The target is a Thoeris anti-defense 2-like domain-containing protein from Caudoviricetes.

Target sequence: MKSSYSFEAALEHMKEGGKVSREGWNGKGLTAFITDLHIADHHTQMFVLQSASGYNQWVPSASDLLARDWQLHKIE

Starting nanobody binder, numbered sequentially along its chain: QVQLQESGGGLVQAGGSLRLSCAASGYPVQNLLVGWYRQAPGKEREFVAAIFLDVLIVYADSVKGRFTISRDNAKNTVYLQMNSLKPEDTAVYYCAANRPPRRGVVYWGQGTQVTVSS

Predicted structure:
Amino acid sequence: MKSSYSFEAALEHMKEGGKVSREGWNGKGLTAFITDLHIADHHTQMFVLQSASGYNQWVPSASDLLARDWQLHKIE
Amino acid sequence: QVQLQESGGGLVQAGGSLRLSCAASGYPVQNLLVGWYRQAPGKEREFVAAIFLDVLIVYADSVKGRFTISRDNAKNTVYLQMNSLKPEDTAVYYCAANRPPRRGVVYWGQGTQVTVSS
């Protein structure tokens, strides 16, 4: 456990195009990110949870918001 | 590389229906933002509908209530069901995709002609 970030830091990283995970996800291959979607005149943002089975909408839990075990992944 | 292939276009009378398909290859369609756009002769390409996951579905006002976008992950394909077609729906319809969270990358199909006669 080399990195230990708050959700605030994880959120900022996601806003910059990064992916994040929690140590508490125990290597399940889960990562979260924000995508910006520009559709015609609409601009919207969405949280996404990536797993081995693909993407799903992510709604952070209270536990996620209060966590301090966030890991920040390199922006590709 | 994501590649997109549209199909299902054709000639139809006003009030009729068509279903367009956009088959994706090279990447799972579940992870794509997929949209439909159309371009009539002499006009700019315009947005029709888009889908990302099952929860983000957006339609242009001109097609709301008549068109339905959907996705079949097993077939790696996105559909546009077009009902109550009007002559003004006549256009070349294009499928386009992005790979979230990547930005500025857009993949386009070659287009399929839809012609609605009165």
């Amino acid at each position: 456990m080399k990195s230990s970030y708050s959700f605030e830091a994880a959120l900022e990283h996601m806003k910059e195009g990064g992916k994040v995970s929690r140590e508490g996800w125990n290597g399940k291959g889960l990562t979260a990110f924000i995508t910006d979607l520009h559709i015609a005149d609409h601009h919207t943002q969405m949280f996404v949870l990536q797993s081995a089975s693909g993407y799903n909408q992510w709604v952070p839990s209270a536990s996620d918001l209060l966590a301090r075990d966030w890991q920040l992944h390199k922006i590709e | 590389q994501v590649q997109l292939q549209e199909s299902g276009g054709g000639l139809v009378q006003a009030g009729g229906s068509l279903r367009l398909s956009c088959a994706a290859s090279g990447y799972p369609v579940q992870n794509l933002l997929v949209g439909w756009y159309r371009q009539a002769p002499g006009k700019e390409r315009e947005f029709v509908a888009a889908i990302f996951l099952d929860v983000l579905i957006v339609y242009a006002d001109s097609v709301k209530g008549r068109f339905t976008i959907s996705r079949d992950n097993a077939k790696n394909t996105v559909y546009l069901q077009m009902n109550s077609l009007k002559p003004e729906d006549t256009a070349v319809y294009y499928c386009a995709a992005n790979r979230p969270p990547r930005r500025g990358v857009v993949y386009w199909g070659q287009g399929t002609q839809v012609t609605v006669s009165s």

All structures and outcomes here are computed predictions, untested by experiment.

## Trial 1: Asn31 and Phe52

The binder changes are Asn31 to His and Phe52 to Leu. Asn31 rests against target Tyr55 and hydrogen-bonds to its backbone, while Phe52 contacts target Thr35, Met46, Val48 and Tyr55. How does the variant compare with the parent, the best design so far?

It is predicted to bind worse, so the parent stays. The variant cannot be placed reliably on the target, but losing either a hydrogen bond or an aromatic ring could explain the decline.

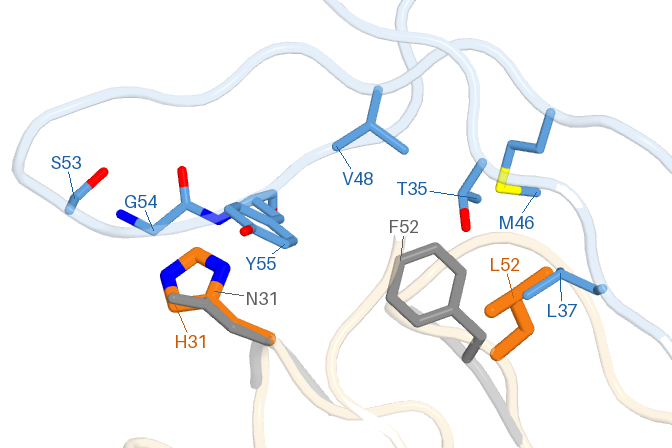
Asn31 to His and Phe52 to Leu on the parent's pose, with old side chains gray, new ones orange and target residues, including Met46, Val48 and Tyr55, blue. Here and below, any dashes link polar atoms that lie close in one sampled model; the text counts only contacts that most of the models share.

## Trial 2: Pro100

Binder Pro100, in CDR3, lies against target Thr35, and its backbone hydrogen-bonds to target Tyr55. Is Pro100 to Asn affinity-enhancing, affinity-reducing or neutral?

It is predicted to reduce affinity and is dropped. Its new contacts are uncertain, though a polar amide may pack less well here than proline's nonpolar ring.

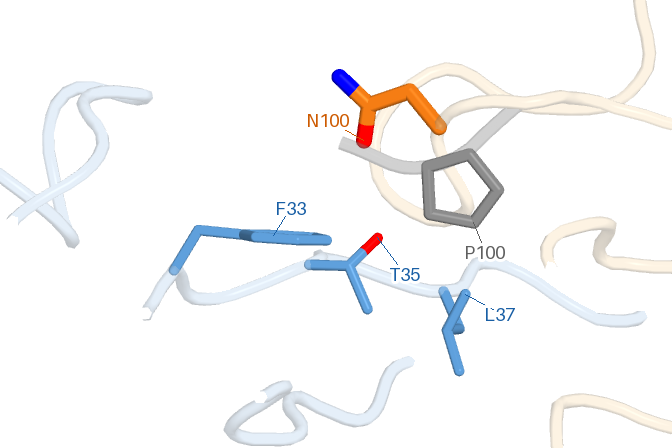
Pro100 to Asn, overlaid on the parent's pose beside target Phe33, Thr35 and Leu37.

## Trial 3: Asn31 and Phe52

Binder Asn31, in CDR1, and Phe52, in CDR2, both touch target Tyr55. Does pairing Asn31 to Asp with Phe52 to Tyr raise, lower or preserve binding?

It lowers predicted binding, and the parent stands. No dependable pose emerges. Adding a charge and a hydroxyl near a largely nonpolar patch may be costly, but their effects cannot be separated.

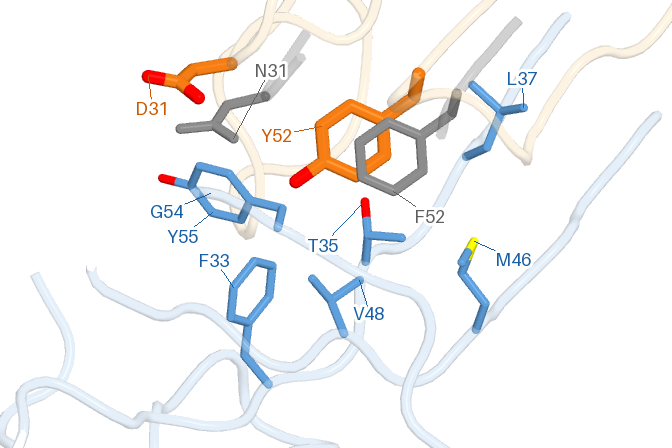
Asn31 to Asp and Phe52 to Tyr, near target Met46, Val48 and Tyr55.

## Trial 4: Leu53 and Pro101

Binder Leu53 contacts target Met46, Tyr55, Asn56 and Gln57, and binder Pro101 meets target Lys19 and Phe33. Is a colleague right that Leu53 to Phe with Pro101 to Arg weakens binding?

Yes, according to the prediction, and neither change is kept. The new geometry is unresolved. The phenyl ring might crowd its site, or arginine might be repelled by target Lys19.

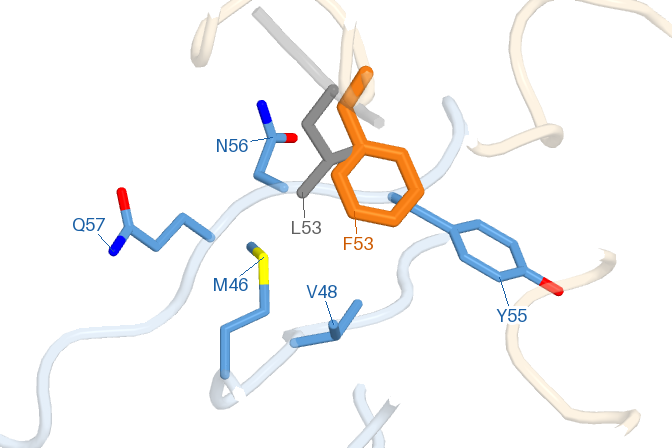
Leu53 to Phe, with target Met46, Tyr55, Asn56 and Gln57.

## Trial 5: Asn31 and Phe52

Binder Asn31 hydrogen-bonds to target Tyr55, and binder Phe52 covers the patch around target Met46 and Val48. True or false: Asn31 to Ile with Phe52 to Leu makes a weaker binder?

True, as modelled, so the parent remains. There is no trustworthy pose to inspect, but two aliphatic side chains may be poor substitutes for an amide and a broad, flat ring.

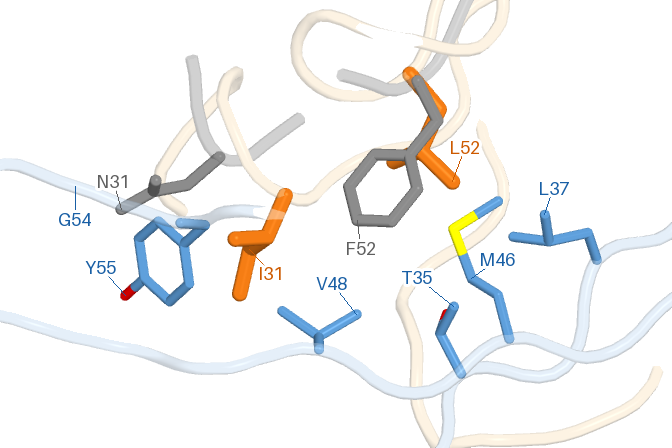
Asn31 to Ile and Phe52 to Leu, beside target Met46, Val48 and Tyr55.

## Trial 6: Pro100

The ring of binder Pro100 sits against target Thr35. Does Pro100 to Gly make a better or a worse binder?

The prediction is a far worse binder, and the change is discarded. Its contacts are unknown. Glycine has no side chain to pack and may also loosen the loop.

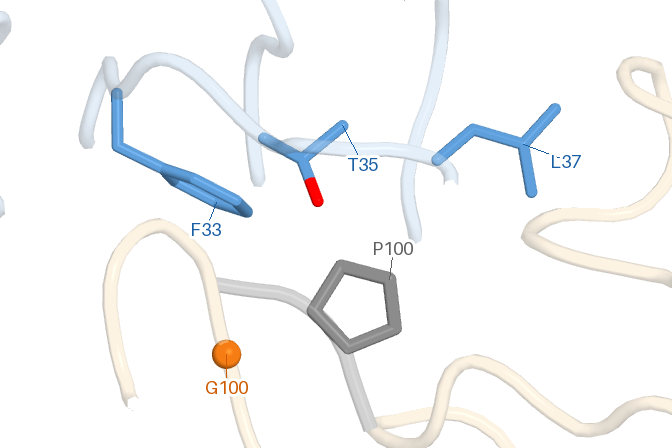
Pro100 to Gly, with target Phe33, Thr35 and Leu37.

## Trial 7: Asn31

Binder Asn31 offers a hydrogen bond to the backbone of target Tyr55. Following Asn31 to Val alone, how does binding compare with the parent's?

Computed binding is worse, so Asn31 stays. Although the variant's placement is uncertain, this single change suggests that the amide matters, since valine's side chain cannot hydrogen-bond.

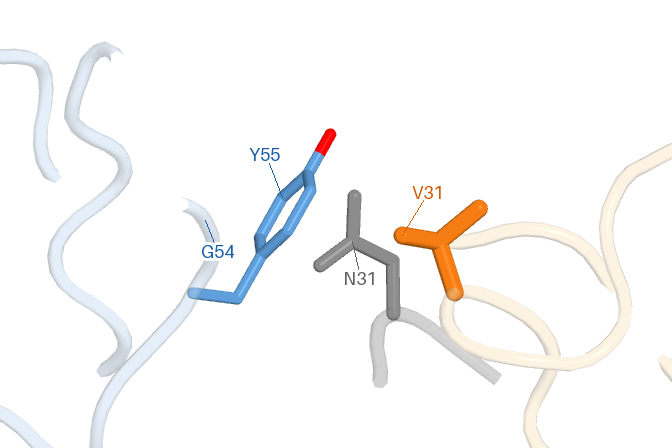
Asn31 to Val, next to target Gly54 and Tyr55.

## Trial 8: Ala50 and Leu53

In the binder's CDR2, Ala50 touches target Ile39, and Leu53 touches target Met46, Tyr55, Asn56 and Gln57. Is Ala50 to Phe with Leu53 to Ile affinity-enhancing, affinity-reducing or neutral?

The pair is predicted to be about neutral, and the parent is retained. Both new residues keep their predecessors' partners. Either each change matters little or their effects cancel.

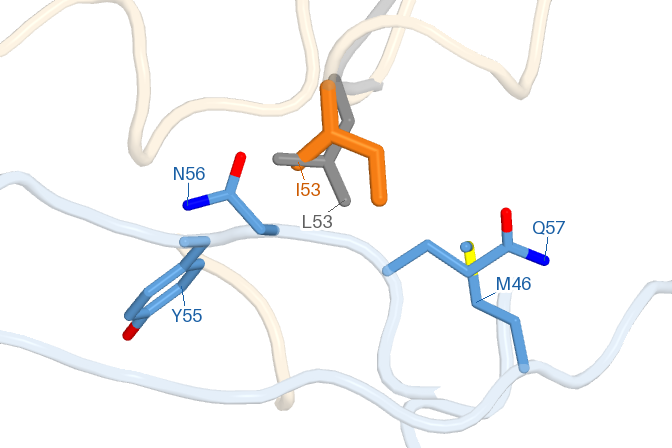
Leu53 to Ile, among target Met46, Tyr55, Asn56 and Gln57.

## Trial 9: Gln30 and Leu53

Binder Gln30 only grazes target Ser53, Gly54 and Tyr55, whereas binder Leu53 nestles against target Met46 and Tyr55 through Gln57. Does Gln30 to Ile with Leu53 to Glu raise, lower or preserve binding?

It lowers modelled binding, and both changes are set aside. No clear pose results. Burying a carboxylate where leucine sat is a plausible cost, though either change could contribute.

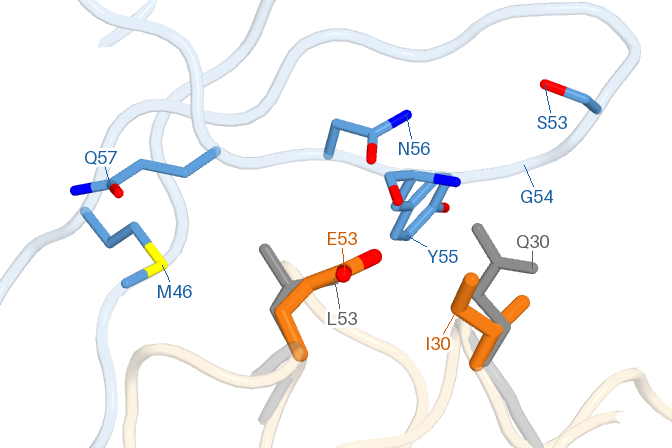
Gln30 to Ile and Leu53 to Glu on the parent's pose, near target Met46, Gly54 and Tyr55.

## Trial 10: Leu53

Binder Leu53 still contacts target Met46, Tyr55, Asn56 and Gln57. Is a colleague right that Leu53 to Ile alone weakens binding?

No, it is predicted to bind more strongly, and it becomes the parent. Ile53 keeps target Tyr55 and Asn56, gains Val48, and leaves Met46 and Gln57. Branching nearer the backbone may fit this surface better. The result also suggests that Ala50 to Phe offset this gain in trial 8.

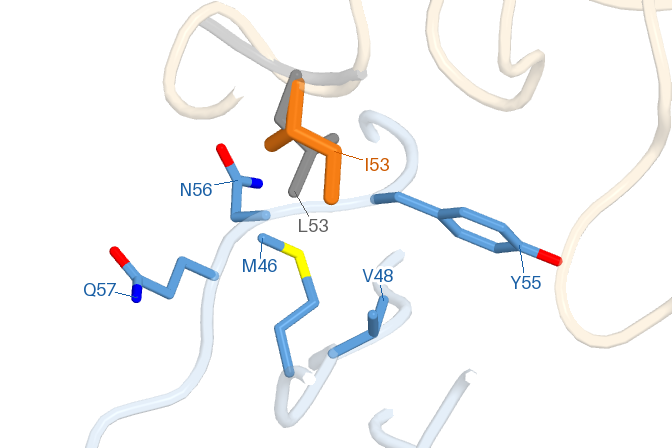
Leu53 to Ile, with target Met46, Val48, Tyr55, Asn56 and Gln57.

## Trial 11: Ala50 and Pro101

In the new parent, Ala50 touches target Ile39 and Pro101 touches target Phe33. True or false: Ala50 to Tyr with Pro101 to Val makes a weaker binder?

True, it is expected to be far weaker and is not kept. Tyrosine may be too bulky beside target Ile39, but with two changes and no reliable structure, the cause stays open.

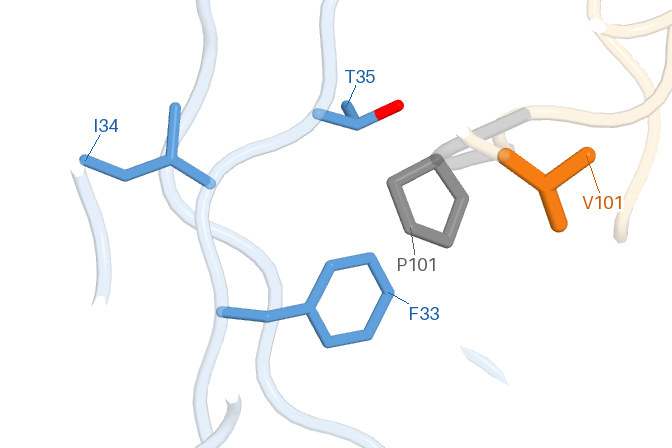
Pro101 to Val, beside target Phe33, Ile34 and Thr35.

## Trial 12: Gln30

Binder Gln30, in CDR1, brushes the target loop at Ser53 and Gly54, along with Tyr55. Does Gln30 to Trp make a better or a worse binder?

A worse one is predicted, so Gln30 stays. Tryptophan only skims target Ser53 and Gly54, probably leaving its large ring with little to pack against.

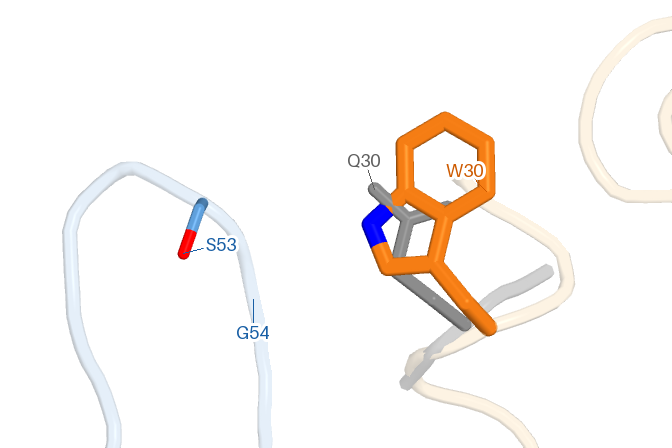
Gln30 to Trp, near target Ser53 and Gly54.

## Trial 13: Ile53 and Leu56

Binder Ile53 meets target Val48, Tyr55 and Asn56, while binder Leu56 lies on target Leu37, Ile39 and Thr44. Following Ile53 to Tyr and Leu56 to Ser, how does binding compare with the parent's?

Predicted binding is far worse, and the parent holds. The new contacts cannot be assigned. Tyrosine may overfill one site while the small, polar serine leaves the other uncovered.

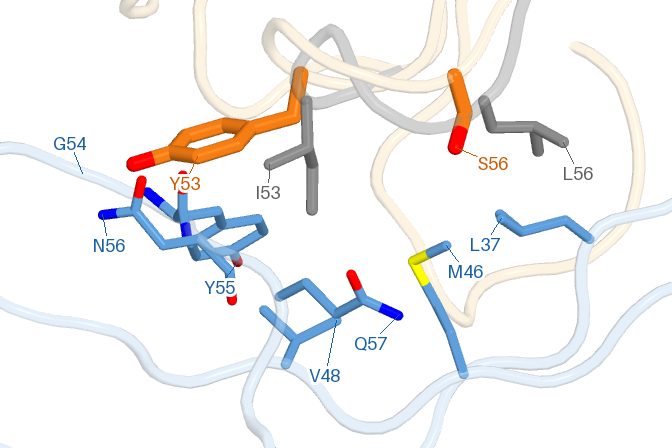
Ile53 to Tyr and Leu56 to Ser on the parent's pose, with target Leu37, Val48 and Tyr55.

## Trial 14: Leu56 and Pro101

Binder Leu56 contacts target Leu37, Ile39 and Thr44, and binder Pro101 contacts target Phe33. Is Leu56 to Trp with Pro101 to Leu affinity-enhancing, affinity-reducing or neutral?

The pair is predicted to enhance affinity, and both changes join Ile53 in the parent. Trp56 keeps leucine's partners and adds target His42, His43 and Met46, while Leu101 reaches target Lys19 as well as Phe33. The broad indole plausibly covers the target's strands more fully, although neither change can take sole credit.

Nearby, binder Pro100 gains a backbone hydrogen bond to target Thr35 and trades packing against Thr35 and Leu37 for Tyr55. Binder Val58 loses touch with target Ile39.

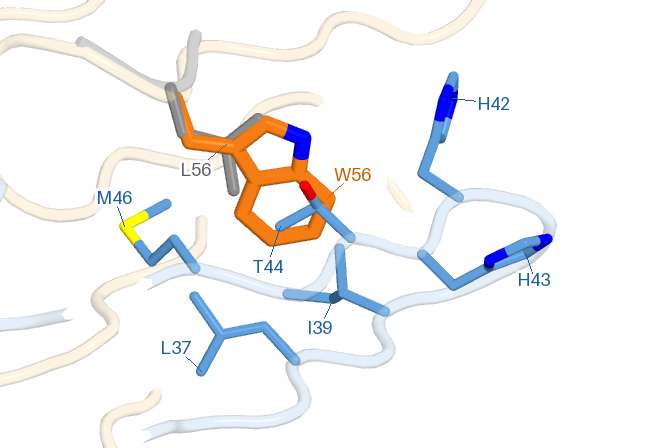
Leu56 to Trp, with target Leu37, Ile39, His42, His43, Thr44 and Met46.

## Trial 15: Gly35 and Phe52

Binder Gly35 scarcely reaches target Ile39, while binder Phe52 now rests on target Leu37, Met46, Val48 and Tyr55. True or false: Gly35 to Leu with Phe52 to Leu makes a weaker binder?

True, modelled binding is far weaker, and the parent is unchanged. No convincing pose is found. Leucine may not fit in glycine's place, and every variant replacing Phe52 has lost ground, though always alongside another change.

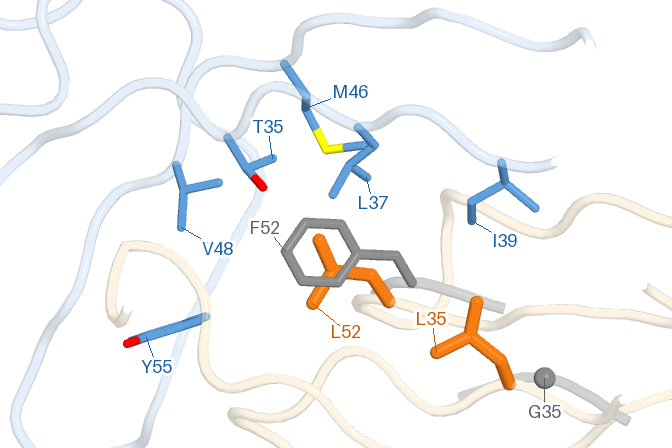
Gly35 to Leu and Phe52 to Leu, near target Leu37, Ile39, Met46 and Tyr55.

## Trial 16: Arg99 and Pro100

Binder Arg99 has no lasting target contact. Binder Pro100 touches target Tyr55 and makes a backbone hydrogen bond to target Thr35. Is a colleague right that Arg99 to Gly with Pro100 to Val weakens binding?

No, stronger binding is predicted, and both changes are kept. Val100 retains those contacts and adds target Phe33 and Leu37. Given the earlier losses with Asn and Gly, nonpolar packing seems to matter more here than proline's rigidity. Gly99 may also help the loop settle.

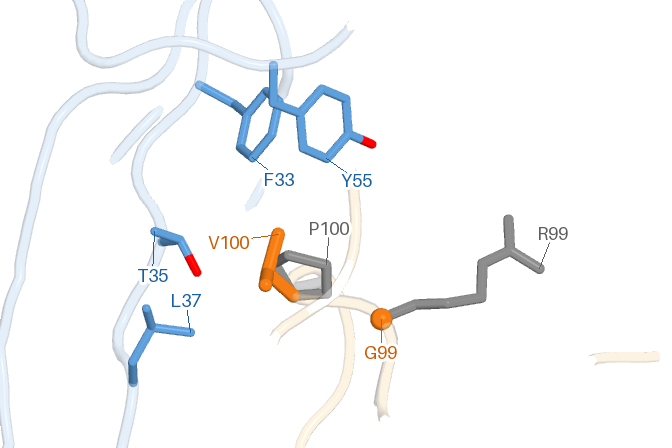
Arg99 to Gly and Pro100 to Val, with target Phe33, Thr35, Leu37 and Tyr55.

## What the predictions favor

The best design carries Leu53 to Ile, Leu56 to Trp, Arg99 to Gly, Pro100 to Val and Pro101 to Leu. It is predicted to bind far better than the start, with moderate confidence in its modelled interface.

Final sequence: QVQLQESGGGLVQAGGSLRLSCAASGYPVQNLLVGWYRQAPGKEREFVAAIFIDVWIVYADSVKGRFTISRDNAKNTVYLQMNSLKPEDTAVYYCAANGVLRRGVVYWGQGTQVTVSS

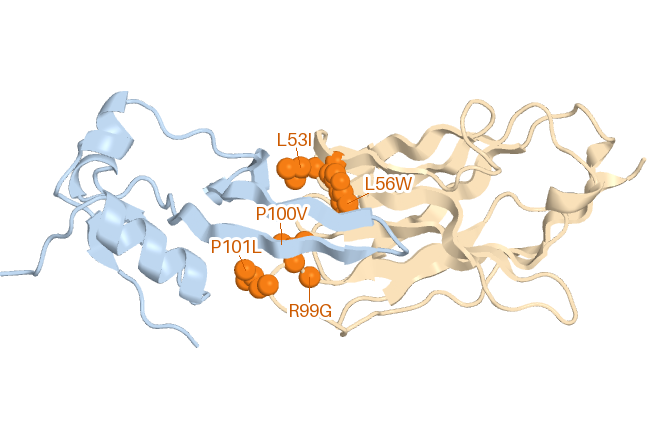
The final complex, with the target pale blue, the binder pale orange and side chains that differ from the start as orange spheres.

The predictions favor well-fitted nonpolar cover over the target's strands. In the binder's CDR2, that means aromatic Phe52 against target Met46 and Val48, branched Ile53 beside target Tyr55, and broad Trp56 across target Leu37, Ile39 and His42. In CDR3, it means aliphatic Val100 and Leu101 around target Phe33. Hydrogen bonds complete the fit, from binder Asn31 to the backbone of target Tyr55 and from the backbone of binder Val100 to target Thr35.

Single changes to the binder argue against Trp at 30, Val at 31, and Asn or Gly at 100. Paired changes caution, less firmly, against bulk at 35 or 50, replacing Phe52, aromatic or charged residues at 53, and a small polar residue at 56.